# Reshaping a minibinder against a single-stranded DNA-binding protein

A tryptophan sits on a strand of the target, a single-stranded DNA-binding protein from Pasteurellaceae, with lysines nearby and a tyrosine-bearing loop elsewhere in the site. The starting design was a helical minibinder of 94 residues. All structures and binding changes described here were predicted by computer, not measured in the lab.

Target sequence: MKDLSNYLLKVEILPDSKVVERSGVSEKTGKEWHIKTQQAYIHLGKPYPSEFKIKVPDGSEPYPEGFYYLHPLSFKVSSYLDNIQLNDIVLIPVDEY

Starting binder: GEEEEELEEFVEEMEDEEMMDDFFDMTQLFFNNNGTAAAIPAVNEILSEANIGDAGYRKETALELIQIARKYGLMPAFLRDLRELKRRHRRRRQ

Here is the predicted structure of the unmutated complex.
């Protein structure tokens, strides 16, 4: 019986994963803008995982340290380009029993 | 000019996340078809981070892309594609 978990996109949040927060005010619109991102690592079949950033919505907590799978809602199909693109990243904790 | 002002007004009025997504997708296609060897990498780098911030940051990113179109003399063509995008979204709203 095949174990399909080896085909899932695995993501790690490390104990010391950085959270980066920046803000400012647009000269053109006068509106505030904010960035809040969390450092994470994805396993793409290479010897080492690859670093990437996860958007953390304002007022939300970053993901706690641990192992996750990438939820299918992290992807979208562009109606303009007709290709698969990343959406906002959604992580599912790996099941522990 | 008037062209830049129309683009900037559209960006300021973007409230719909789907409209923002379509604007960035249109921009990617536009610069792939019309950009110079120098403009394409600059646009692609900006687009790779267009979604990491809130709606205000995405608008800042859109304004930056307009400046690249101006820098490389592409405003009339870019505005043409913007108007086509507006027609597409008008159909969706009403």

The binder's second helix lay against target Y80 and L81, while its fourth helix and the preceding loop met target W33, H34 and I35. Each variant was made from the best design so far, called the current lead, and compared with it. All substitutions were in the binder.

## E17->M and E49->L

Binder E17, in helix 2, had no consistent contact with the target, while E49, in helix 3, formed a salt bridge with target K53. When E17->M and E49->L were applied, predicted binding weakened sharply.

The variant could not be placed on the target with confidence, and the starting design remained the lead. Leucine cannot pair with a lysine's charge, which may have contributed, but the two substitutions were not tested separately.

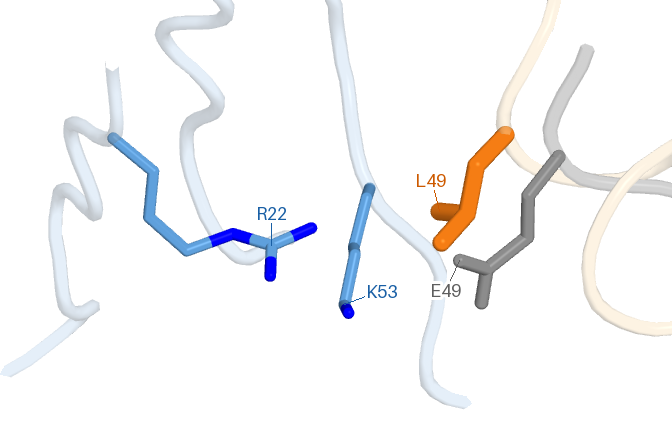
E49->L near target R22 and K53, with the old side chain in gray, the new one in orange and target residues in blue. Dashes in these pictures mark polar contacts in a single prediction; the text counts only contacts that most of the models share.

## N51->A and R88->K

Binder N51, in the loop before helix 4, grazed target K55 and D88. Binder R88, in helix 5, rested against target Y80. In the model, the double mutant looked like a step backward and was set aside.

A51 still brushed target K55, but K88 had only slight contact with target Y80. Arginine's flat guanidinium group can lie along an aromatic ring, and lysine may have been a poor stand-in.

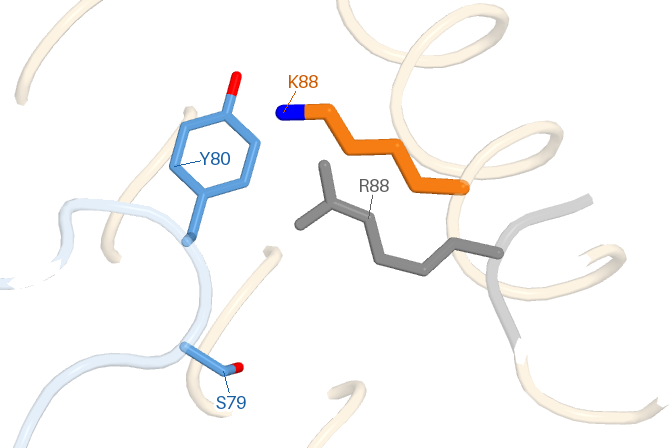
R88->K beside target S79 and Y80.

## E49->M and R88->E

These substitutions replaced the binder's salt bridge to target K53 and its arginine against target Y80. The predicted outcome for engagement of the target was a loss, so the lead stayed unchanged.

M49 only skimmed target K53, and E88 made no lasting contact. Methionine has no charge to offer, and glutamate is ill suited to an aromatic face, so either could have been responsible.

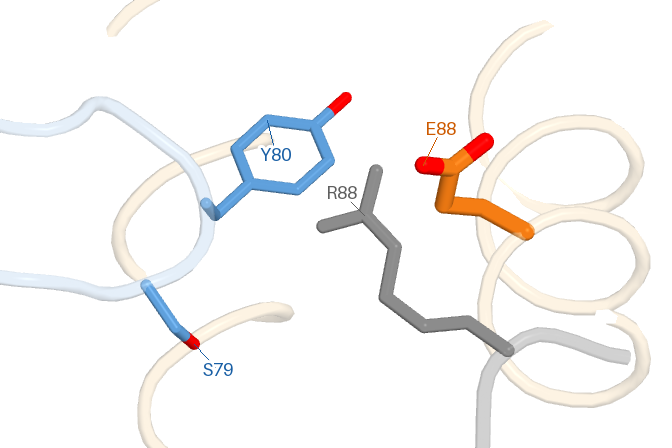
R88->E beside target S79 and Y80.

## I52->D and Y57->M

Binder I52, in the loop, lay against target I35 and T37, and Y57, in helix 4, against target W33 and I35. Checked in silico, the pair looked like a major downgrade and was dropped.

No reliable bound arrangement emerged. Putting a charge against target I35 while removing a neighboring aromatic ring plausibly disrupted a shared hydrophobic patch.

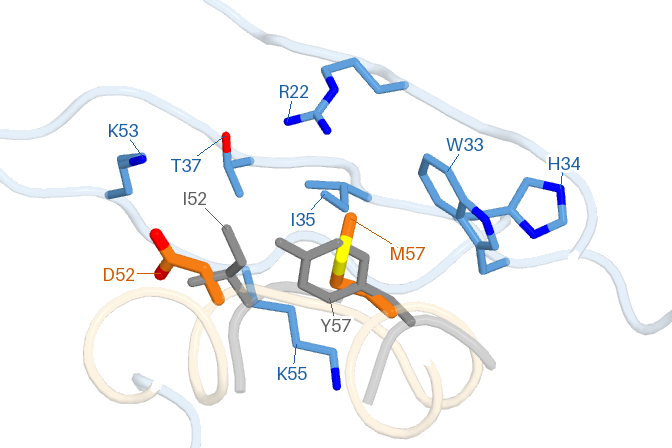
I52->D and Y57->M overlaid on the lead's pose, with target residues including W33, I35 and T37.

## N51->D and Y57->V

Binder N51 lay at the fringe of target K55 and D88, while Y57 covered target W33 and I35. With N51->D and Y57->V made, binding was expected to be far poorer, and neither was kept.

Again the placement was uncertain. Both variants lacking Y57 had fared this way, suggesting that its ring mattered, although each carried a second substitution.

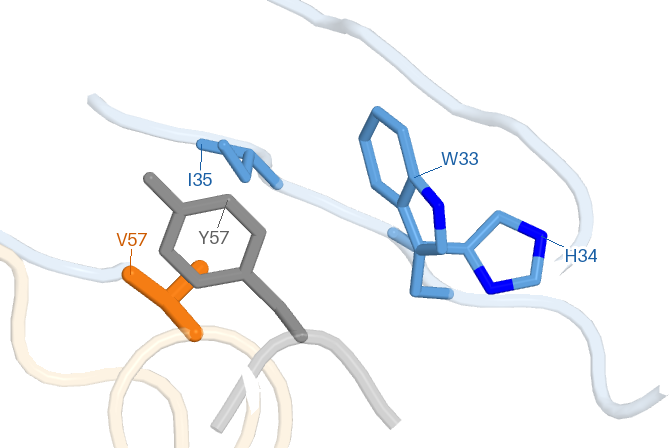
Y57->V overlaid on the lead's pose, beside target W33, H34 and I35.

## Q28->V and N51->Q

Binder Q28, in helix 2, lightly touched target L81, and N51 had its marginal contacts with target K55 and D88. The thing to know about this pair is that it weakened the predicted interaction, leaving the lead in place.

V28 lost touch with the target, while Q51 grazed target K55, L86 and D88. Farther away, binder E8 stopped lying against target K28, and binder E49 lost its bridge to target K53. The local changes did not readily explain those losses.

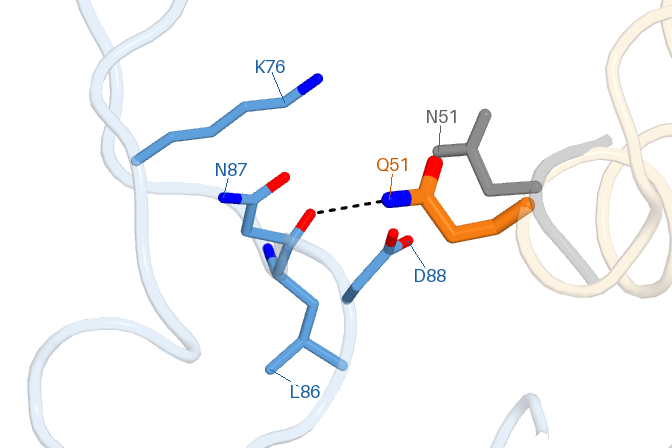
N51->Q near target K76, L86, N87 and D88.

## G56->A and K59->E

In helix 4, binder G56 brushed target E32 and W33, and K59 sat close to the like charge of target K31. When G56->A and K59->E were applied, predicted binding strengthened, and the variant became the current lead.

A56 settled against target W33, and E59 lay along target K31 and formed a salt bridge with it. Alanine adds a methyl group and favors a helix more than glycine does, while the charge reversal replaced repulsion with attraction. Both probably helped, though neither was isolated. The gain came despite binder E8 and E12 losing contacts with target K28 and T29, respectively.

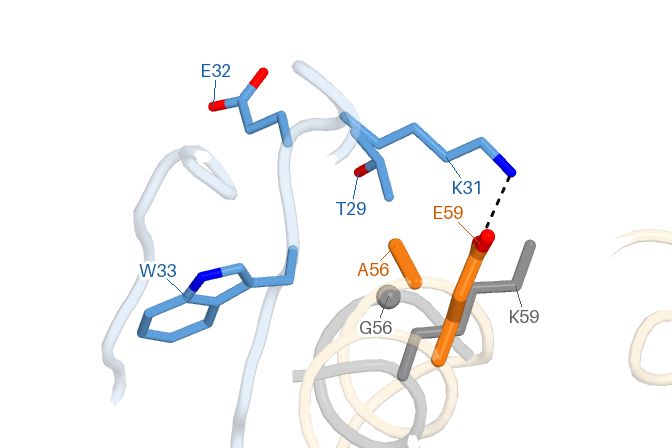
G56->A and K59->E with target T29, K31, E32 and W33.

## I52->L and E84->R

Binder I52 rested on target I35 and T37, whereas E84, in helix 5, had no regular partner on the target. This mutant looked like an improvement in the prediction, and both substitutions were carried forward.

L52 kept the old contacts and also reached target K53 and K55, while R84 stayed clear of the target. Elsewhere, binder Y57 gained a hydrogen bond to target R22, and binder E60 gained contact with target W33. Leucine's different branching may have fitted the strand surface better, although an indirect effect of R84 could not be excluded.

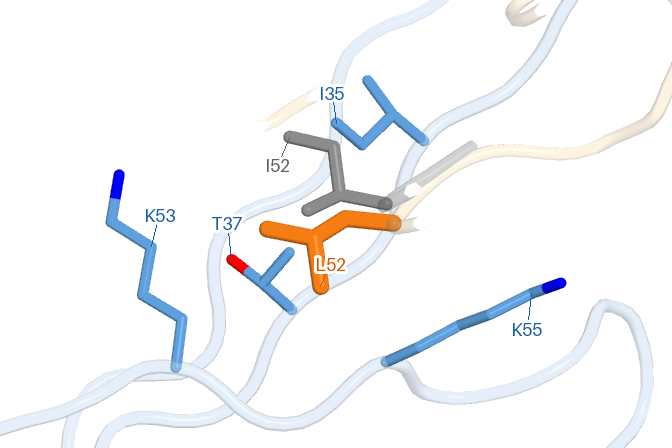
I52->L with target I35, T37, K53 and K55.

## E59->D, E60->R and R88->M

Binder E59 bridged to target K31. Its neighbor E60 hydrogen-bonded to target S26 and lay against S26 and W33, while binder R88 touched target Y80 and bonded to the backbone of target S79. The computed outcome was a loss of engagement, and the lead was retained.

D59 only grazed target K31, probably because aspartate is shorter. R60 and M88 kept their contacts with the aromatic rings but lost the hydrogen bonds, and binder Y57 lost its bond to target R22. Nonpolar contact alone seemed insufficient.

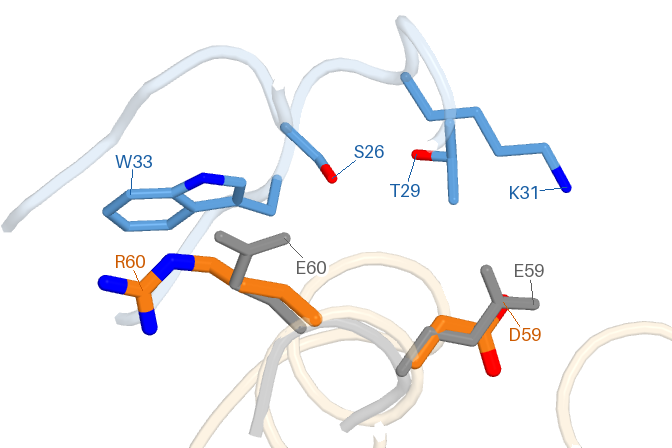
E60->R and E59->D with target S26, T29, K31 and W33.

## L63->F, Q67->K and L82->A

Binder L63, in helix 4, leaned on target K28. Neither Q67, in the same helix, nor L82, in helix 5, contacted the target consistently. Checked in silico, the trio looked like an upgrade, and it became the current lead.

F63 spanned target K28 and T29, and binder E12 regained contact with T29. K67 and A82 remained outside the interface. The broader ring covering this target loop was the most direct explanation, though the other substitutions may have affected the binder's fold.

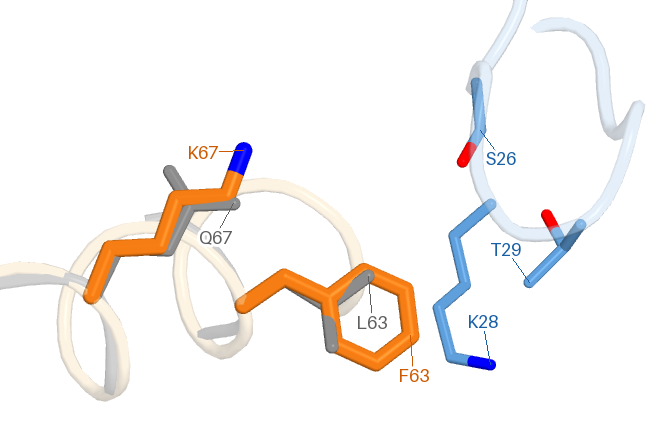
L63->F and Q67->K with target S26, K28 and T29.

## E8->D and F63->V

In this lead, binder E8, in helix 1, again lay along target K28 and formed a salt bridge with it, while F63 covered target K28 and T29. With both shortened, binding was predicted to be poorer, so the lead stood.

D8 kept only the salt bridge, and V63 reached only target K28. Binder E12 lost target T29, and binder E18 lost a hydrogen bond to target S79. A new bridge from binder E15 to target K31 apparently did not make up for these losses.

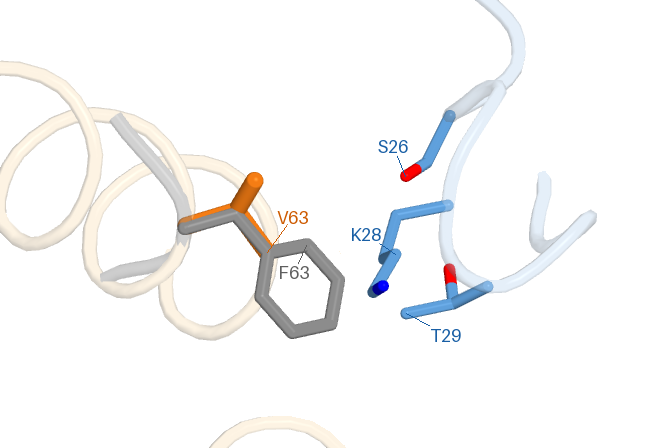
F63->V with target S26, K28 and T29.

## E59->R, E60->I and F63->T

These helix 4 residues held target K31 (E59), S26 and W33 (E60), and K28 and T29 (F63). Together, the substitutions weakened the modelled interaction and were discarded.

R59 and T63 had no persistent contacts. I60 still lay against target S26 and W33 but could not form the hydrogen bond, and binder E18 lost its bond to target S79. Arginine restored a like charge near target K31, and threonine was probably too small to cover the loop.

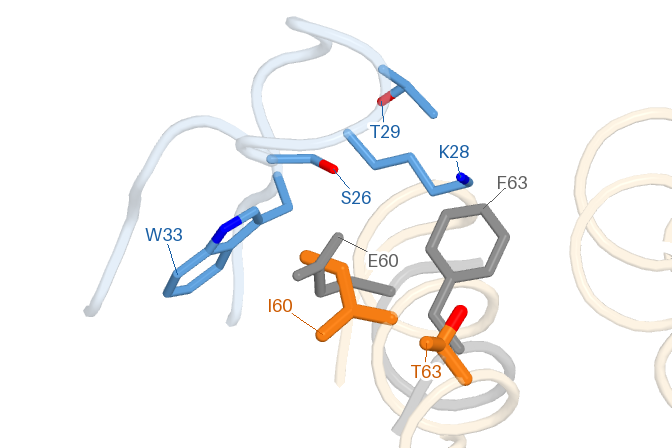
E60->I and F63->T with target S26, K28, T29 and W33.

## N51->D and D54->M

Binder N51 only skirted target K55 and D88. In the same loop, D54 nestled against target W33 and H34, with a backbone-to-backbone hydrogen bond to H34 and further bonds to that residue's backbone and side chain. When N51->D and D54->M were applied, predicted binding fell steeply, and the lead was kept.

D51 made the same faint contacts as before, but M54 merely brushed target H34 and D58. Binder E59 also stopped lying along target K31. The vanished hydrogen bonds were the likeliest cause, as methionine cannot reproduce aspartate's short polar grip.

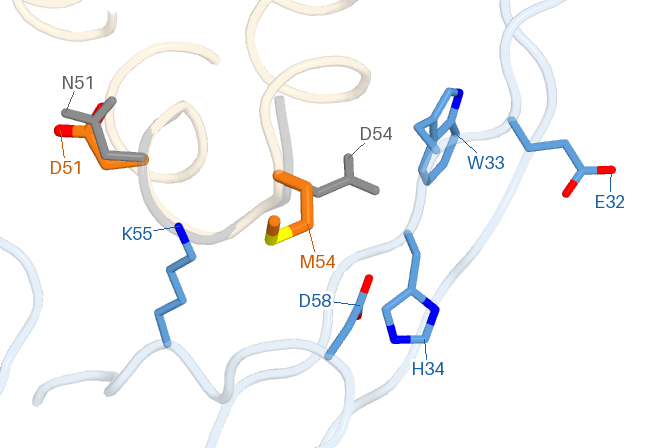
D54->M and N51->D with target E32, W33, H34, K55 and D58.

## E49->N, D54->S and E60->G

Binder E49 now bridged to both target R22 and K53, D54 gripped target H34 beside W33, and E60 met target S26 and W33. The triple mutant looked like a step backward in the model and was not adopted.

N49 only grazed target I35 and K53, and G60 lost contact. S54 preserved the bonds to the backbone of target H34, but not the bond to its side chain or the contact with target W33. The decline was milder than in the D54->M variant, suggesting that a small polar residue could do part of aspartate's job.

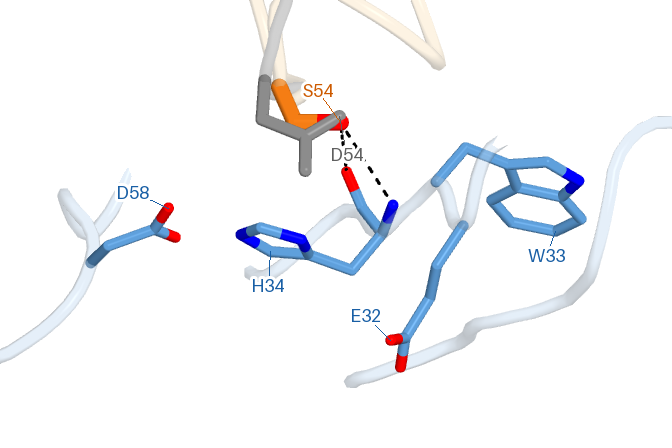
D54->S with target E32, W33, H34 and D58.

## E12->L and D22->Q

Binder E12, in helix 1, bridged to target K28 and touched T29, while D22, in helix 2, hydrogen-bonded to target S79. The predicted outcome for engagement was essentially no change, and the lead remained.

L12 lost the bridge and only skimmed target T29. Q22 kept the hydrogen bond and added contact with target Y80. The effects may have cancelled, or both positions may have been tolerant.

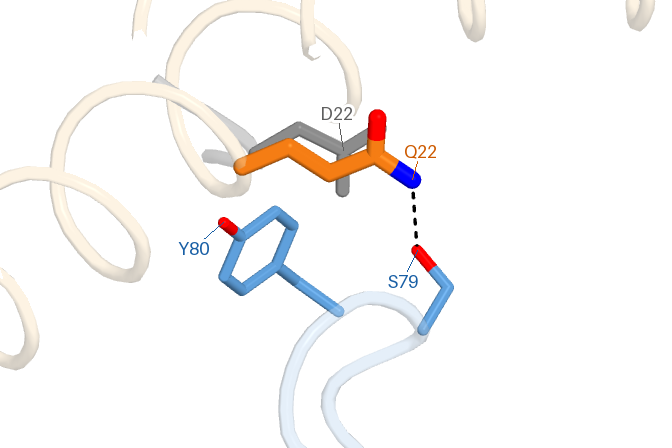
D22->Q beside target S79 and Y80.

## E59->Q, F63->T and R92->H

Binder E59 paired with target K31, F63 covered target K28 and T29, and R92, in helix 5, brushed target S79. Checked in silico, this combination looked like a downgrade and was left behind.

Q59 offered target K31 a hydrogen bond in place of the salt bridge, while T63 and H92 made no stable contacts. Binder D54 also lost a bond to target H34. The result again suggested a preference for charge at binder position 59 and bulk at 63, without separating them.

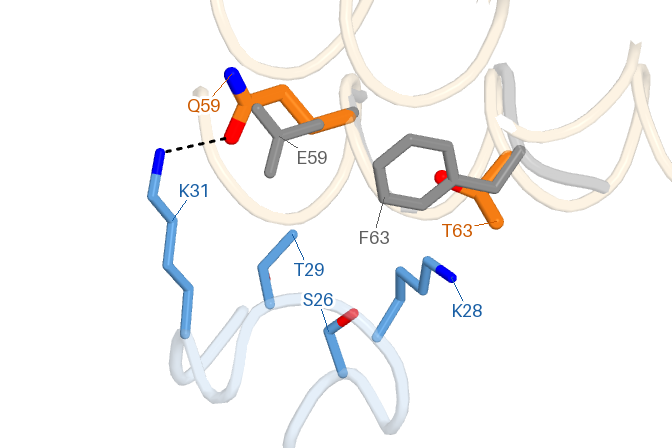
E59->Q and F63->T with target S26, K28, T29 and K31.

## What the target wants from a binder

The best design carried I52->L, G56->A, K59->E, L63->F, Q67->K, L82->A and E84->R. Its predicted binding was far better than the starting design's, and its interface was modelled with confidence.

Final binder: GEEEEELEEFVEEMEDEEMMDDFFDMTQLFFNNNGTAAAIPAVNEILSEANLGDAAYREETAFELIKIARKYGLMPAFLRDARRLKRRHRRRRQ

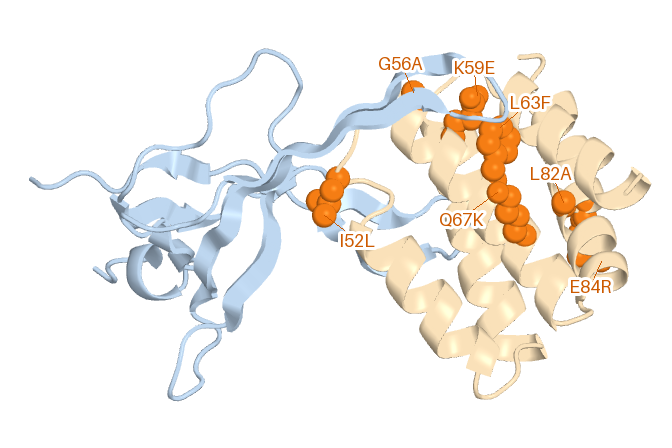
The final complex, with the target in pale blue, the binder in pale orange and side chains that differ from the start as orange spheres.

The predictions favored a close-fitting cluster over target W33, I35 and T37: leucine at binder position 52, alanine at 56 and tyrosine at 57, with D54 hydrogen-bonded to target H34. They also favored a broad ring at binder position 63, across target K28 and T29, and arginine at 88, against target Y80. Binder D25, M26, L29 and L85 lined the target's Y80 and L81 loop too, but were never varied.

Around these contacts, the predictions favored glutamates: binder E8 at target K28, E49 at target R22 and K53, E59 at target K31, and E60 at target S26. Because substitutions always came in groups, each preference remains an inference. The changes to avoid, on these predictions, were a positive or shortened side chain at 59, a small one at 63 and loss of the charge at 49. The steepest computed declines accompanied removal of the Y57 ring, aspartate at 52, methionine at 54, and E49->L paired with E17->M.